# Binding the helical face of a CAAX-type protease

A tryptophan stands out on one helix of the JDVT-CTERM system CAAX-type protease from Geovibrio, offering both a broad ring for packing and an NH group for hydrogen bonding. It belongs to a largely hydrophobic site, which a 75-residue minibinder is modelled to cover.

Target sequence: MERKNIILLTAFSLGAAYFGARILFLGGSFVFDSSKVLRYLLLAPVAEELFFRGVMQEWLERLKLPSLYAVSSANIAVSVVFAVFHLWGGESLHAFLVFFPSVVFGCLYSEYRSVLPCVLCHAFYNLNVMIV

Starting binder: MKAFIIIAAEIGRVILRDVDDDDDDDDDNDDRKKRFKYYFLVFLIVMLYFAADDDGDDDELKEVINIVINVLKDL

Computed backbone of the complex, before any changes:
């Protein structure tokens, strides 16, 4: 099985495991809310991954950085900026809840060199807004 | 929301300025410059939509709108 397929499966499995834990062990319930679909499942994942992965991470990965495994350094830098933007945007999320999904999206971008897997995984993780 | 949109817009402007200052004239670099501008424009439009939906303040919204206009002038 190709490395990129393993990373994709792992990324979706981490999200599914988190949702399972919220529902089974943390008292959450999935409640579909169609008013959240456009903003949280379509516009935000597309716009955010186009910019953070398609522009920022792509740009950083072209810079010649001293021997810090530039792919990994770029992902971490983008993920810090991503986390700060979501915290400043008034979301009630801990940086922990935003930073680590961002690292996952960055790993997908590094392996696929395409924003599409990043958008799909991001939209899947945003189903979190429907667990109440 | 509005404050982080302005900072994200400034980061994008710095990146686009750096890319535009690159003297590499090959066709692949030109395609990358256009793709970055298009992706950044889509990001700004969606963020403006979210800001308007969240009752955004006039001054912050004006600054983001000016950035969008400047990106459009460079296309």
């Amino acid at each position: 099985m190709e490395r990129k397929n393993i990373i994709l499966l792992t990324a979706f499995s981490l999200g599914a495991a988190y949702f399972g834990a919220r529902i089974l062990f943390l008292g959450g319930s999935f409640v579909f809310d169609s008013s959240k679909v456009l903003r949280y499942l379509l516009l935000a994942p597309v716009a955010e991954e186009l910019f953070f992965r398609g522009v920022m991470q792509e740009w950083l990965e072209r810079l010649k950085l001293p021997s810090l495994y530039a792919v990994s350094s770029a992902n971490i830098a983008v993920s810090v900026v991503f986390a700060v933007f979501h915290l400043w945007g008034g979301e009630s999320l801990h940086a922990f809840l935003v930073f680590f999904p961002s690292v996952v999206f960055g790993c997908l971008y590094s392996e696929y060199r395409s924003v599409l897997p990043c958008v799909l995984c991001h939209a899947f993780y945003n189903l979190n807004v429907m667990i109440v | 929301m509005k404050a982080f949109i302005i900072i994200a817009a400034e980061i994008g402007r710095v990146i686009l300025r750096d890319v535009d200052d690159d003297d590499d004239d090959d066709d692949d670099n030109d395609d990358r410059k256009k793709r970055f501008k298009y992706y950044f424009l889509v990001f700004l439009i969606v963020m403006l939509y979210f800001a308007a939906d969240d009752d955004g303040d006039d001054d912050e919204l004006k600054e983001v709108i000016n950035i969008v206009i400047n990106v459009l002038k460079d296309l």

All structures and outcomes here come from calculation, and no affinity has been measured. Each round makes substitutions in the baseline, the best binder so far, and only an improvement is carried forward.

## Helices 1 and 2 and the target's aromatic residues

Round 1 makes F4Q in helix 1, where the phenylalanine rests against target F85, W88 and G89. Predicted affinity is essentially unchanged. Glutamine still meets both rings and hydrogen-bonds to the F85 backbone, perhaps offsetting the lost aromatic surface.

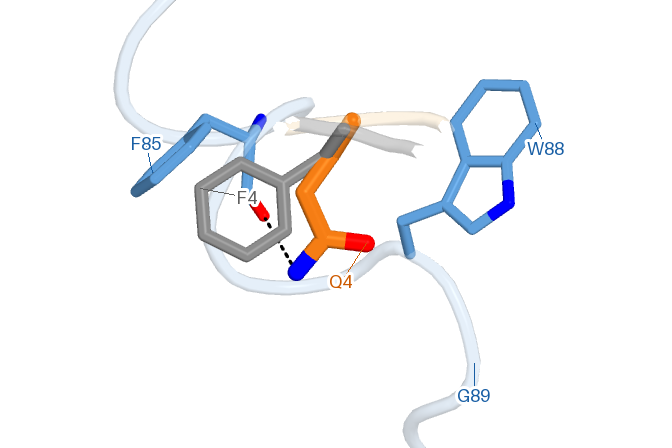
F4Q beside target F85, W88 and G89, with the old side chain gray, the new one orange and target residues blue. These views use one predicted model apiece and draw its polar contacts as dashes; the discussion ignores those that don't recur across predictions.

Round 2 combines I15M/F43Y. Binder I15 touches target V55, M56 and W59, while F43, in helix 2, meets target A47 and F51. The calculation strongly disfavors the pair and finds no reliable pose. Burying a hydroxyl or introducing a more flexible chain could be costly, but the effects cannot be separated.

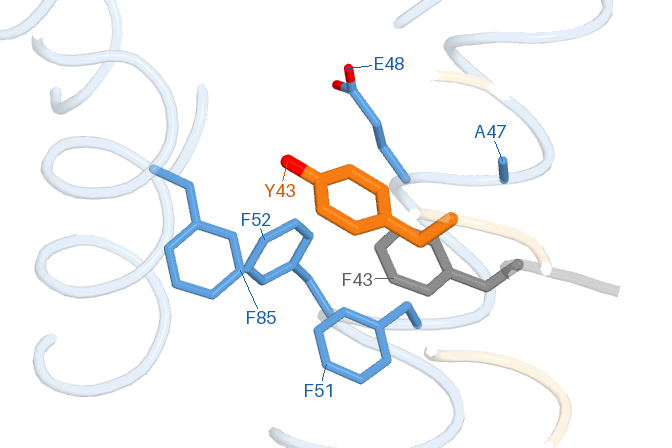
F43Y among target A47, E48, F51, F52 and F85.

Round 3 tries F4Q/L41T, replacing the ring against target F85, W88 and G89 and a helix 2 leucine with no stable contact. Predicted affinity is higher, and this becomes the baseline. Q4 behaves as before, T41 stays off the target, and binder I11 now reaches target F51. Since F4Q alone is neutral, L41T seems to matter, alone or with Q4, presumably indirectly.

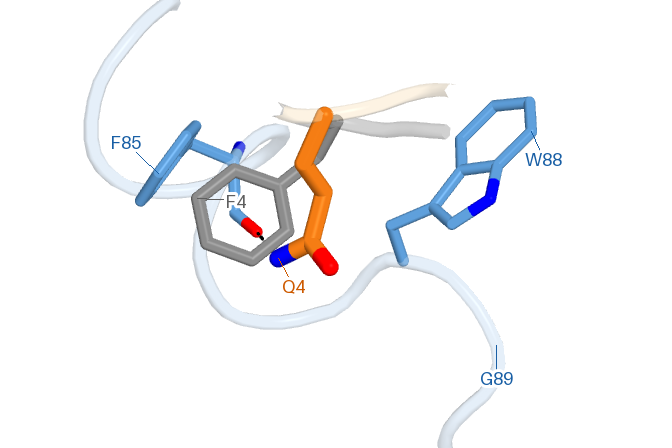
F4Q with target F85, W88 and G89.

In round 4, A3H/F36Y alters an alanine against target W88 and a helix 2 ring against target V55, E58 and W59. The result is a better predicted binder, and both substitutions stay. H3 only grazes W88, whereas Y36 keeps the packing and adds hydrogen bonds to E58 and the W59 backbone. Binder I11 also gains target M56, although R35 nears the like-charged target R62. The well-partnered hydroxyl is a plausible cause, though never tested alone.

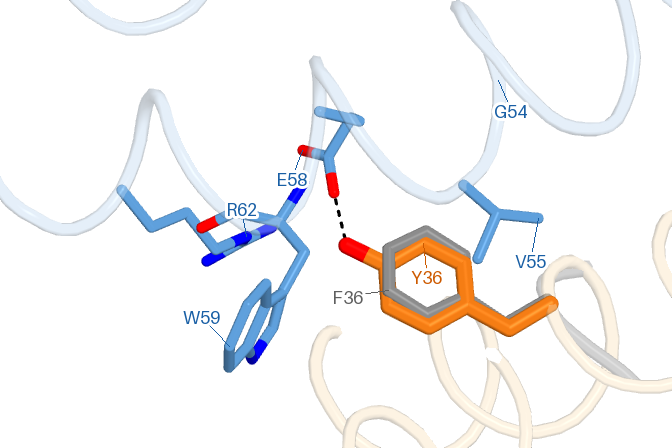
F36Y beside target V55, E58, W59 and R62.

## The hydrophobic center and the acidic loop

Round 5 makes I11T/D54E. Binder I11 lies against target F51 and M56, and loop residue D54 forms a salt bridge with target R39. Predicted affinity is much lower, with no dependable placement of the binder. Glutamate preserves the charge, so suspicion leans toward the smaller, polar threonine in a nonpolar patch.

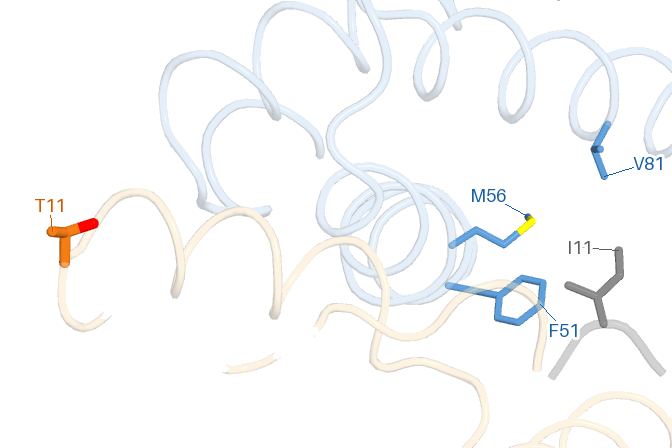
I11T, laid onto the earlier pose, near target F51, M56 and V81.

Round 6, I15V/D53R, changes the isoleucine on target V55, M56 and W59 and another aspartate paired with target R39. The calculation has no clear preference. Valine keeps V55 and W59 but loses M56, and arginine finds no lasting partner. Apparently a smaller hydrophobe suffices and this salt bridge is dispensable.

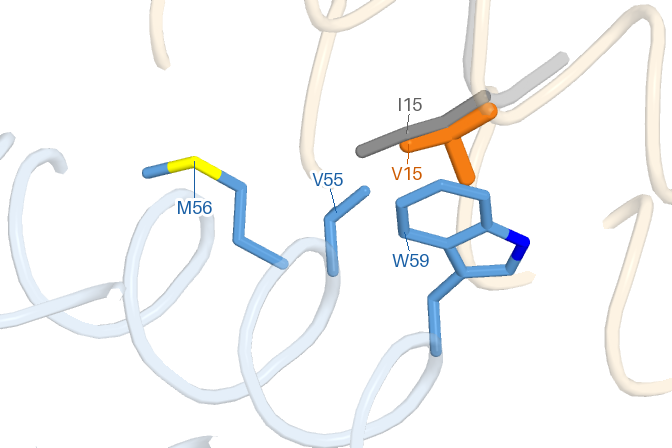
I15V beside target V55, M56 and W59.

## Along helices 2 and 3

Round 7 introduces I45Q at a helix 2 position with no persistent target contact. The calculation favors it, and it joins the baseline. Q45 also makes no stable contact, but helix 3 engages: binder V64, I65 and V68 meet target L43, L38 and L42, respectively. Meanwhile Q4 loses its hydrogen bond, I11 leaves target M56, and R35 moves away from target R62. The substitution may alter how the binder's helices settle together.

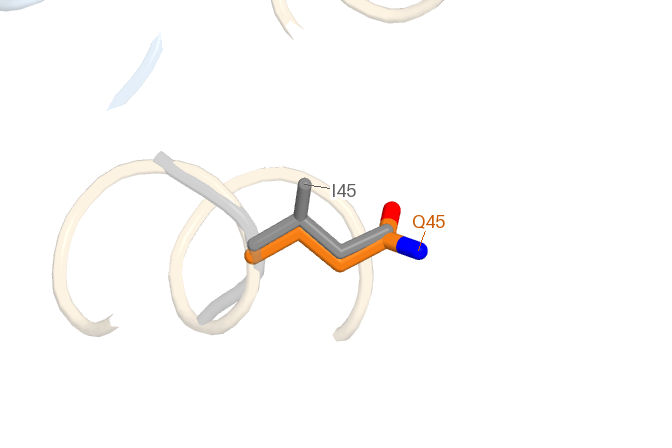
I45Q, with no target residue close enough to draw.

Round 8 tests M47Q, where the methionine touches target F85. Predicted affinity holds level. Glutamine meets the same ring, suggesting that a chain of similar length can serve.

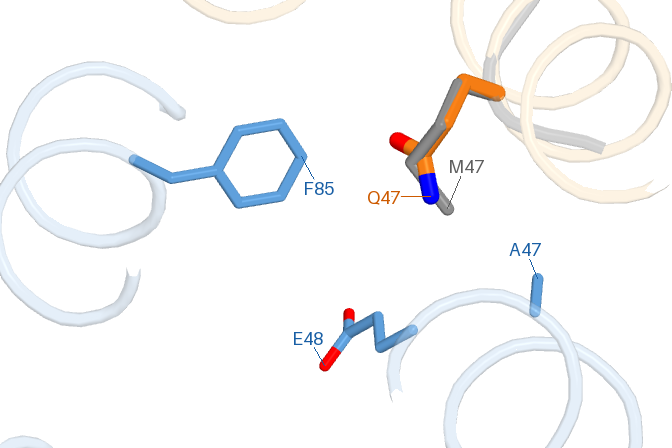
M47Q near target A47, E48 and F85.

Round 9 pairs I5L/L72E. Binder I5 brushes target F85, and L72, in helix 3, sits on target V46. This is a poorer predicted binder. Neither new residue holds a contact, and the helix 3 contacts gained in round 7 disappear. Gains elsewhere, including a salt bridge from D53 to target R39, do not compensate. A charge facing nonpolar surface probably displaces helix 3, though I5L may contribute.

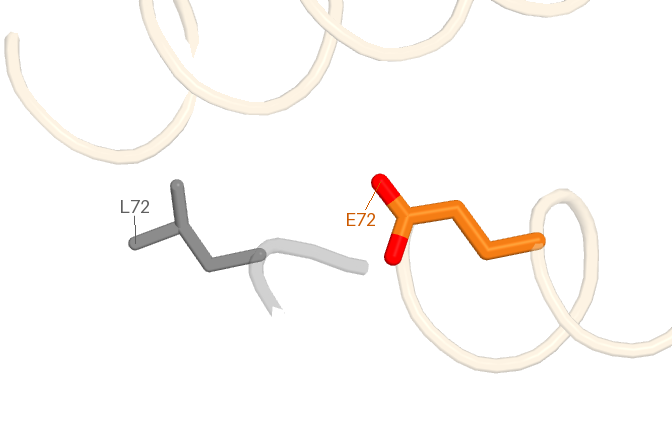
L72E, with the old binder laid onto the new pose and no target residue close enough to draw.

In round 10, R32H/F40A replaces an arginine close to the like-charged target R62 and a ring against target F51. Predicted affinity is lower. Both new residues keep those partners, but Y36 loses its hydrogen bond to target E58 and M47 leaves target F85. Lost bulk at position 40 may outweigh any relief of repulsion.

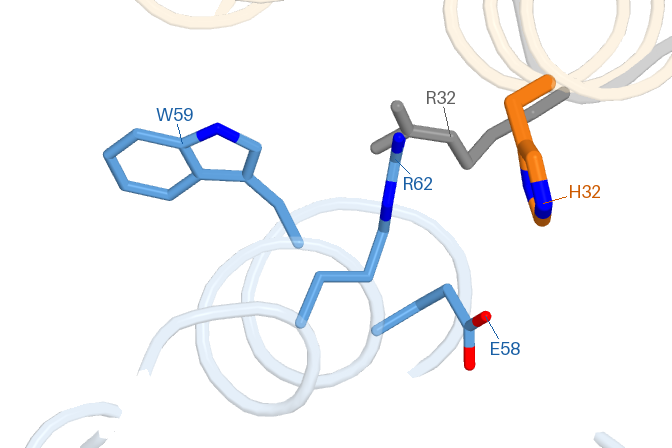
R32H beside target E58, W59 and R62.

## Helix 1 and the edges of the interface

Round 11 makes I7F, at a position that has no stable contact in this baseline. Predicted affinity is about the same. The ring reaches target V81, V84 and W88, and the contacts do not explain why that brings no benefit.

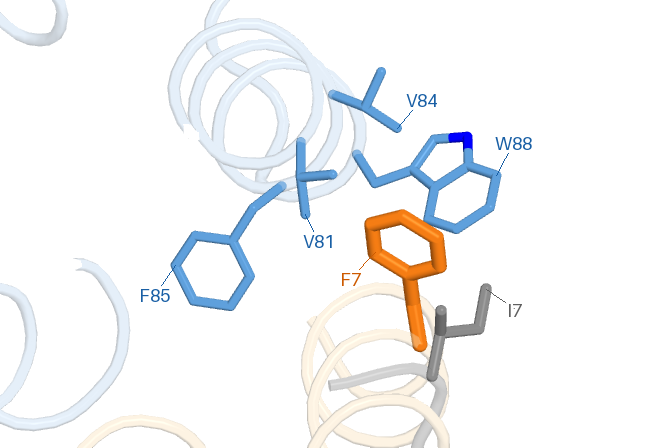
I7F with target V81, V84, F85 and W88.

Round 12 applies D55V to a loop residue lacking a target partner. The calculation is indifferent. Valine finds no partner either, which probably explains the tolerance.

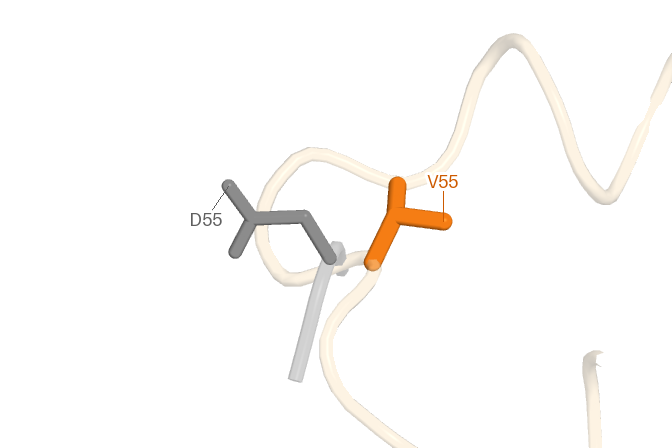
D55V, with no target residue near enough to show.

Round 13 tries Q4R/L72F, at residues touching target F85 and V46, respectively. The variant is a comparable predicted binder. R4 hydrogen-bonds to the F85 backbone and adds target W88 and G89, but approaches the positive target R39, while F72 shifts to target L116. Gains and costs may cancel.

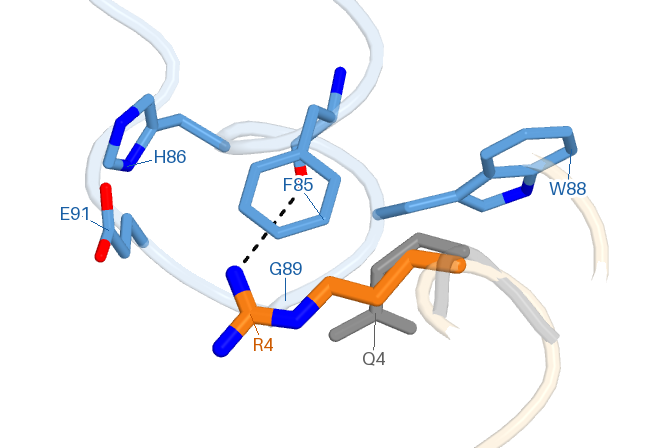
Q4R near target F85, W88 and G89.

Round 14 makes I15E/R35H. Binder I15 nestles against target V55, M56 and W59, while R35 only skims target E58. Predicted affinity is far lower, and no trustworthy pose emerges. Burying a carboxylate where isoleucine or valine fits is the likely penalty, although R35H is not excluded.

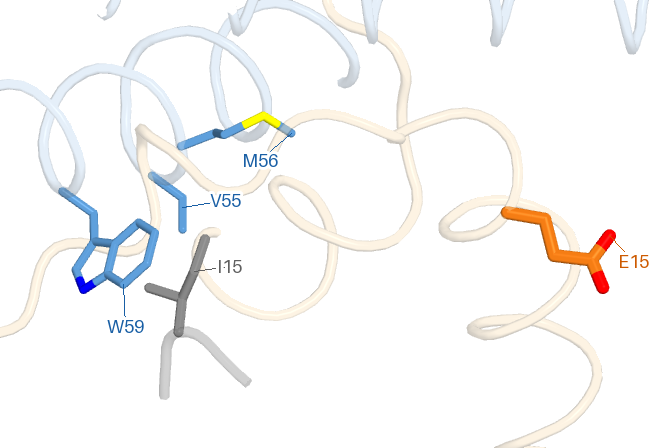
I15E, laid onto the earlier pose, beside target V55, M56 and W59.

In round 15, H3P/L72I changes the residues on target W88 and V46. Predicted affinity hardly moves. Proline touches W88 only lightly and isoleucine retains V46. Proline is often tolerated near a helix's start, which may apply here.

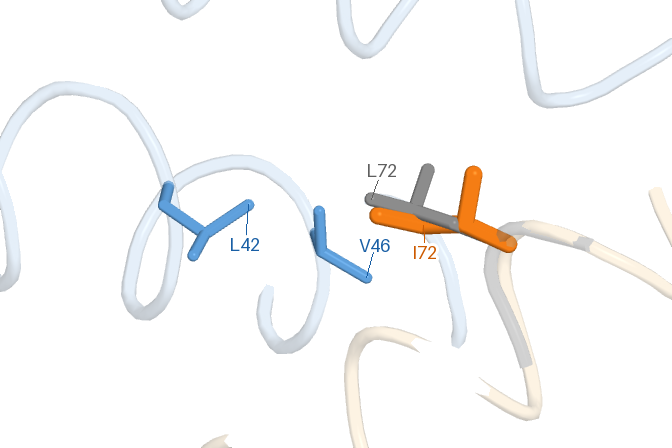
L72I beside target L42 and V46.

## The aromatics of helix 2 and the binder's ends

Round 16 tests Y49F, where the tyrosine currently has no lasting contact. The calculation rates the two alike. Phenylalanine just brushes target L43, so the hydroxyl appears to contribute little.

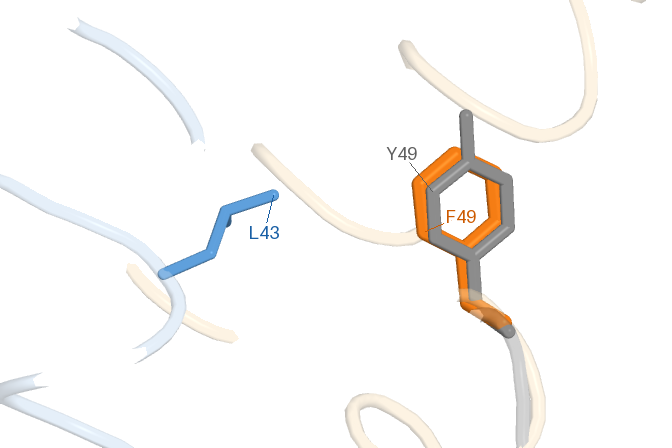
Y49F near target L43.

Round 17 combines R35G/F40Y, replacing a light contact with target E58 and a ring on target F51. The variant is a much poorer predicted binder. G35 holds no contact and Y40 still meets F51, while Y36 loses its hydrogen bond to E58. Salt bridges from D53 and D54 to target R39 return without rescuing it. Glycine may loosen helix 2, or the hydroxyl may suit its nonpolar surroundings poorly.

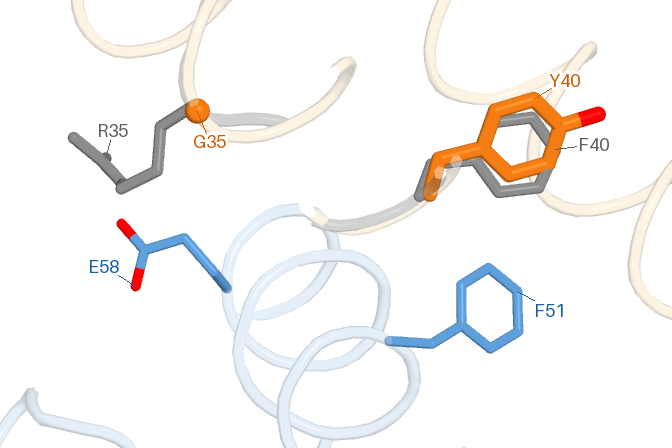
F40Y and R35G with target F51 and E58.

Round 18 makes I5D/L75Y. Binder I5 grazes target F85, and the terminal L75 rests on target V115 and L116. The pair is heavily disfavored by the calculation, leaving the pose uncertain. Aspartate could destabilize helix 1, or tyrosine could crowd the leucine's site, but no contacts are available to decide.

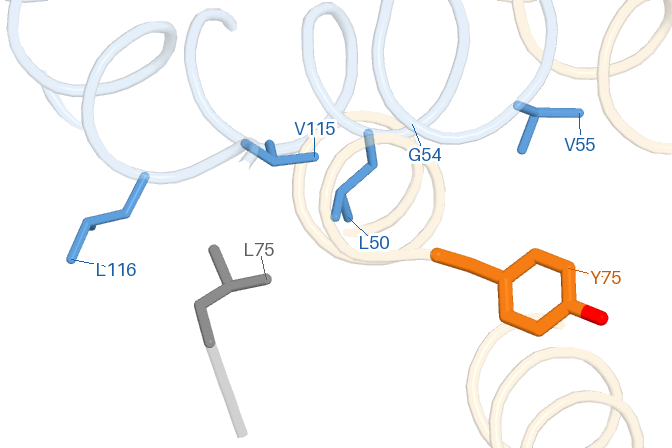
L75Y, laid onto the earlier pose, near target L50, V115 and L116.

## The whole interface

The best design is the round 7 baseline, carrying A3H/F4Q/F36Y/L41T/I45Q. Its predicted affinity is far higher than that of the starting binder, and its interface is modelled with confidence.

Final binder: MKHQIIIAAEIGRVILRDVDDDDDDDDDNDDRKKRYKYYFTVFLQVMLYFAADDDGDDDELKEVINIVINVLKDL

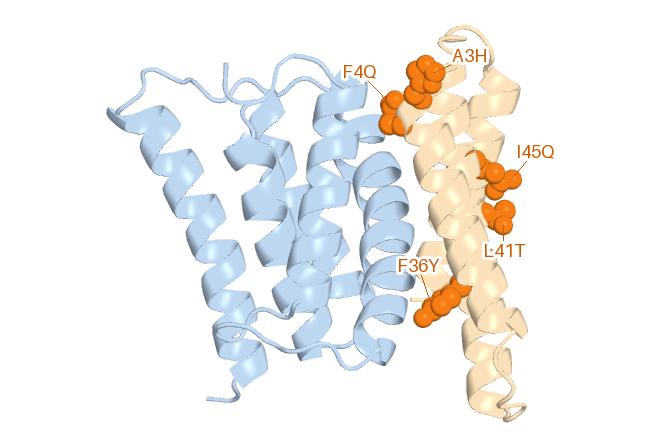
The final complex, with the target pale blue, the binder pale orange and side chains that differ from the start as orange spheres.

The predictions favor a hydrophobic center, with aliphatic residues at binder positions 11 and 15 against target F51, V55, M56 and W59, and phenylalanines at 40 and 43 around target F51. Beside it, they favor a tyrosine at 36, which both packs and hydrogen-bonds at target E58 and W59. Nonpolar residues at binder 64, 65, 68, 72 and 75 extend the interface over target L38, L42, L43, V46, V115 and L116, while polar residues suit 41 and 45, away from the target.

Binder positions 3, 4, 7, 47, 49 and 55 tolerate the alternatives tried, and salt bridges to target R39 appear optional. The cautions all come from paired substitutions and so remain inferences: the predictions argue against polar or charged residues at 11, 15 and 72, added hydroxyls at 40 and 43, lost bulk at 40, a large ring at 75, and helix-weakening residues at 5 and 35.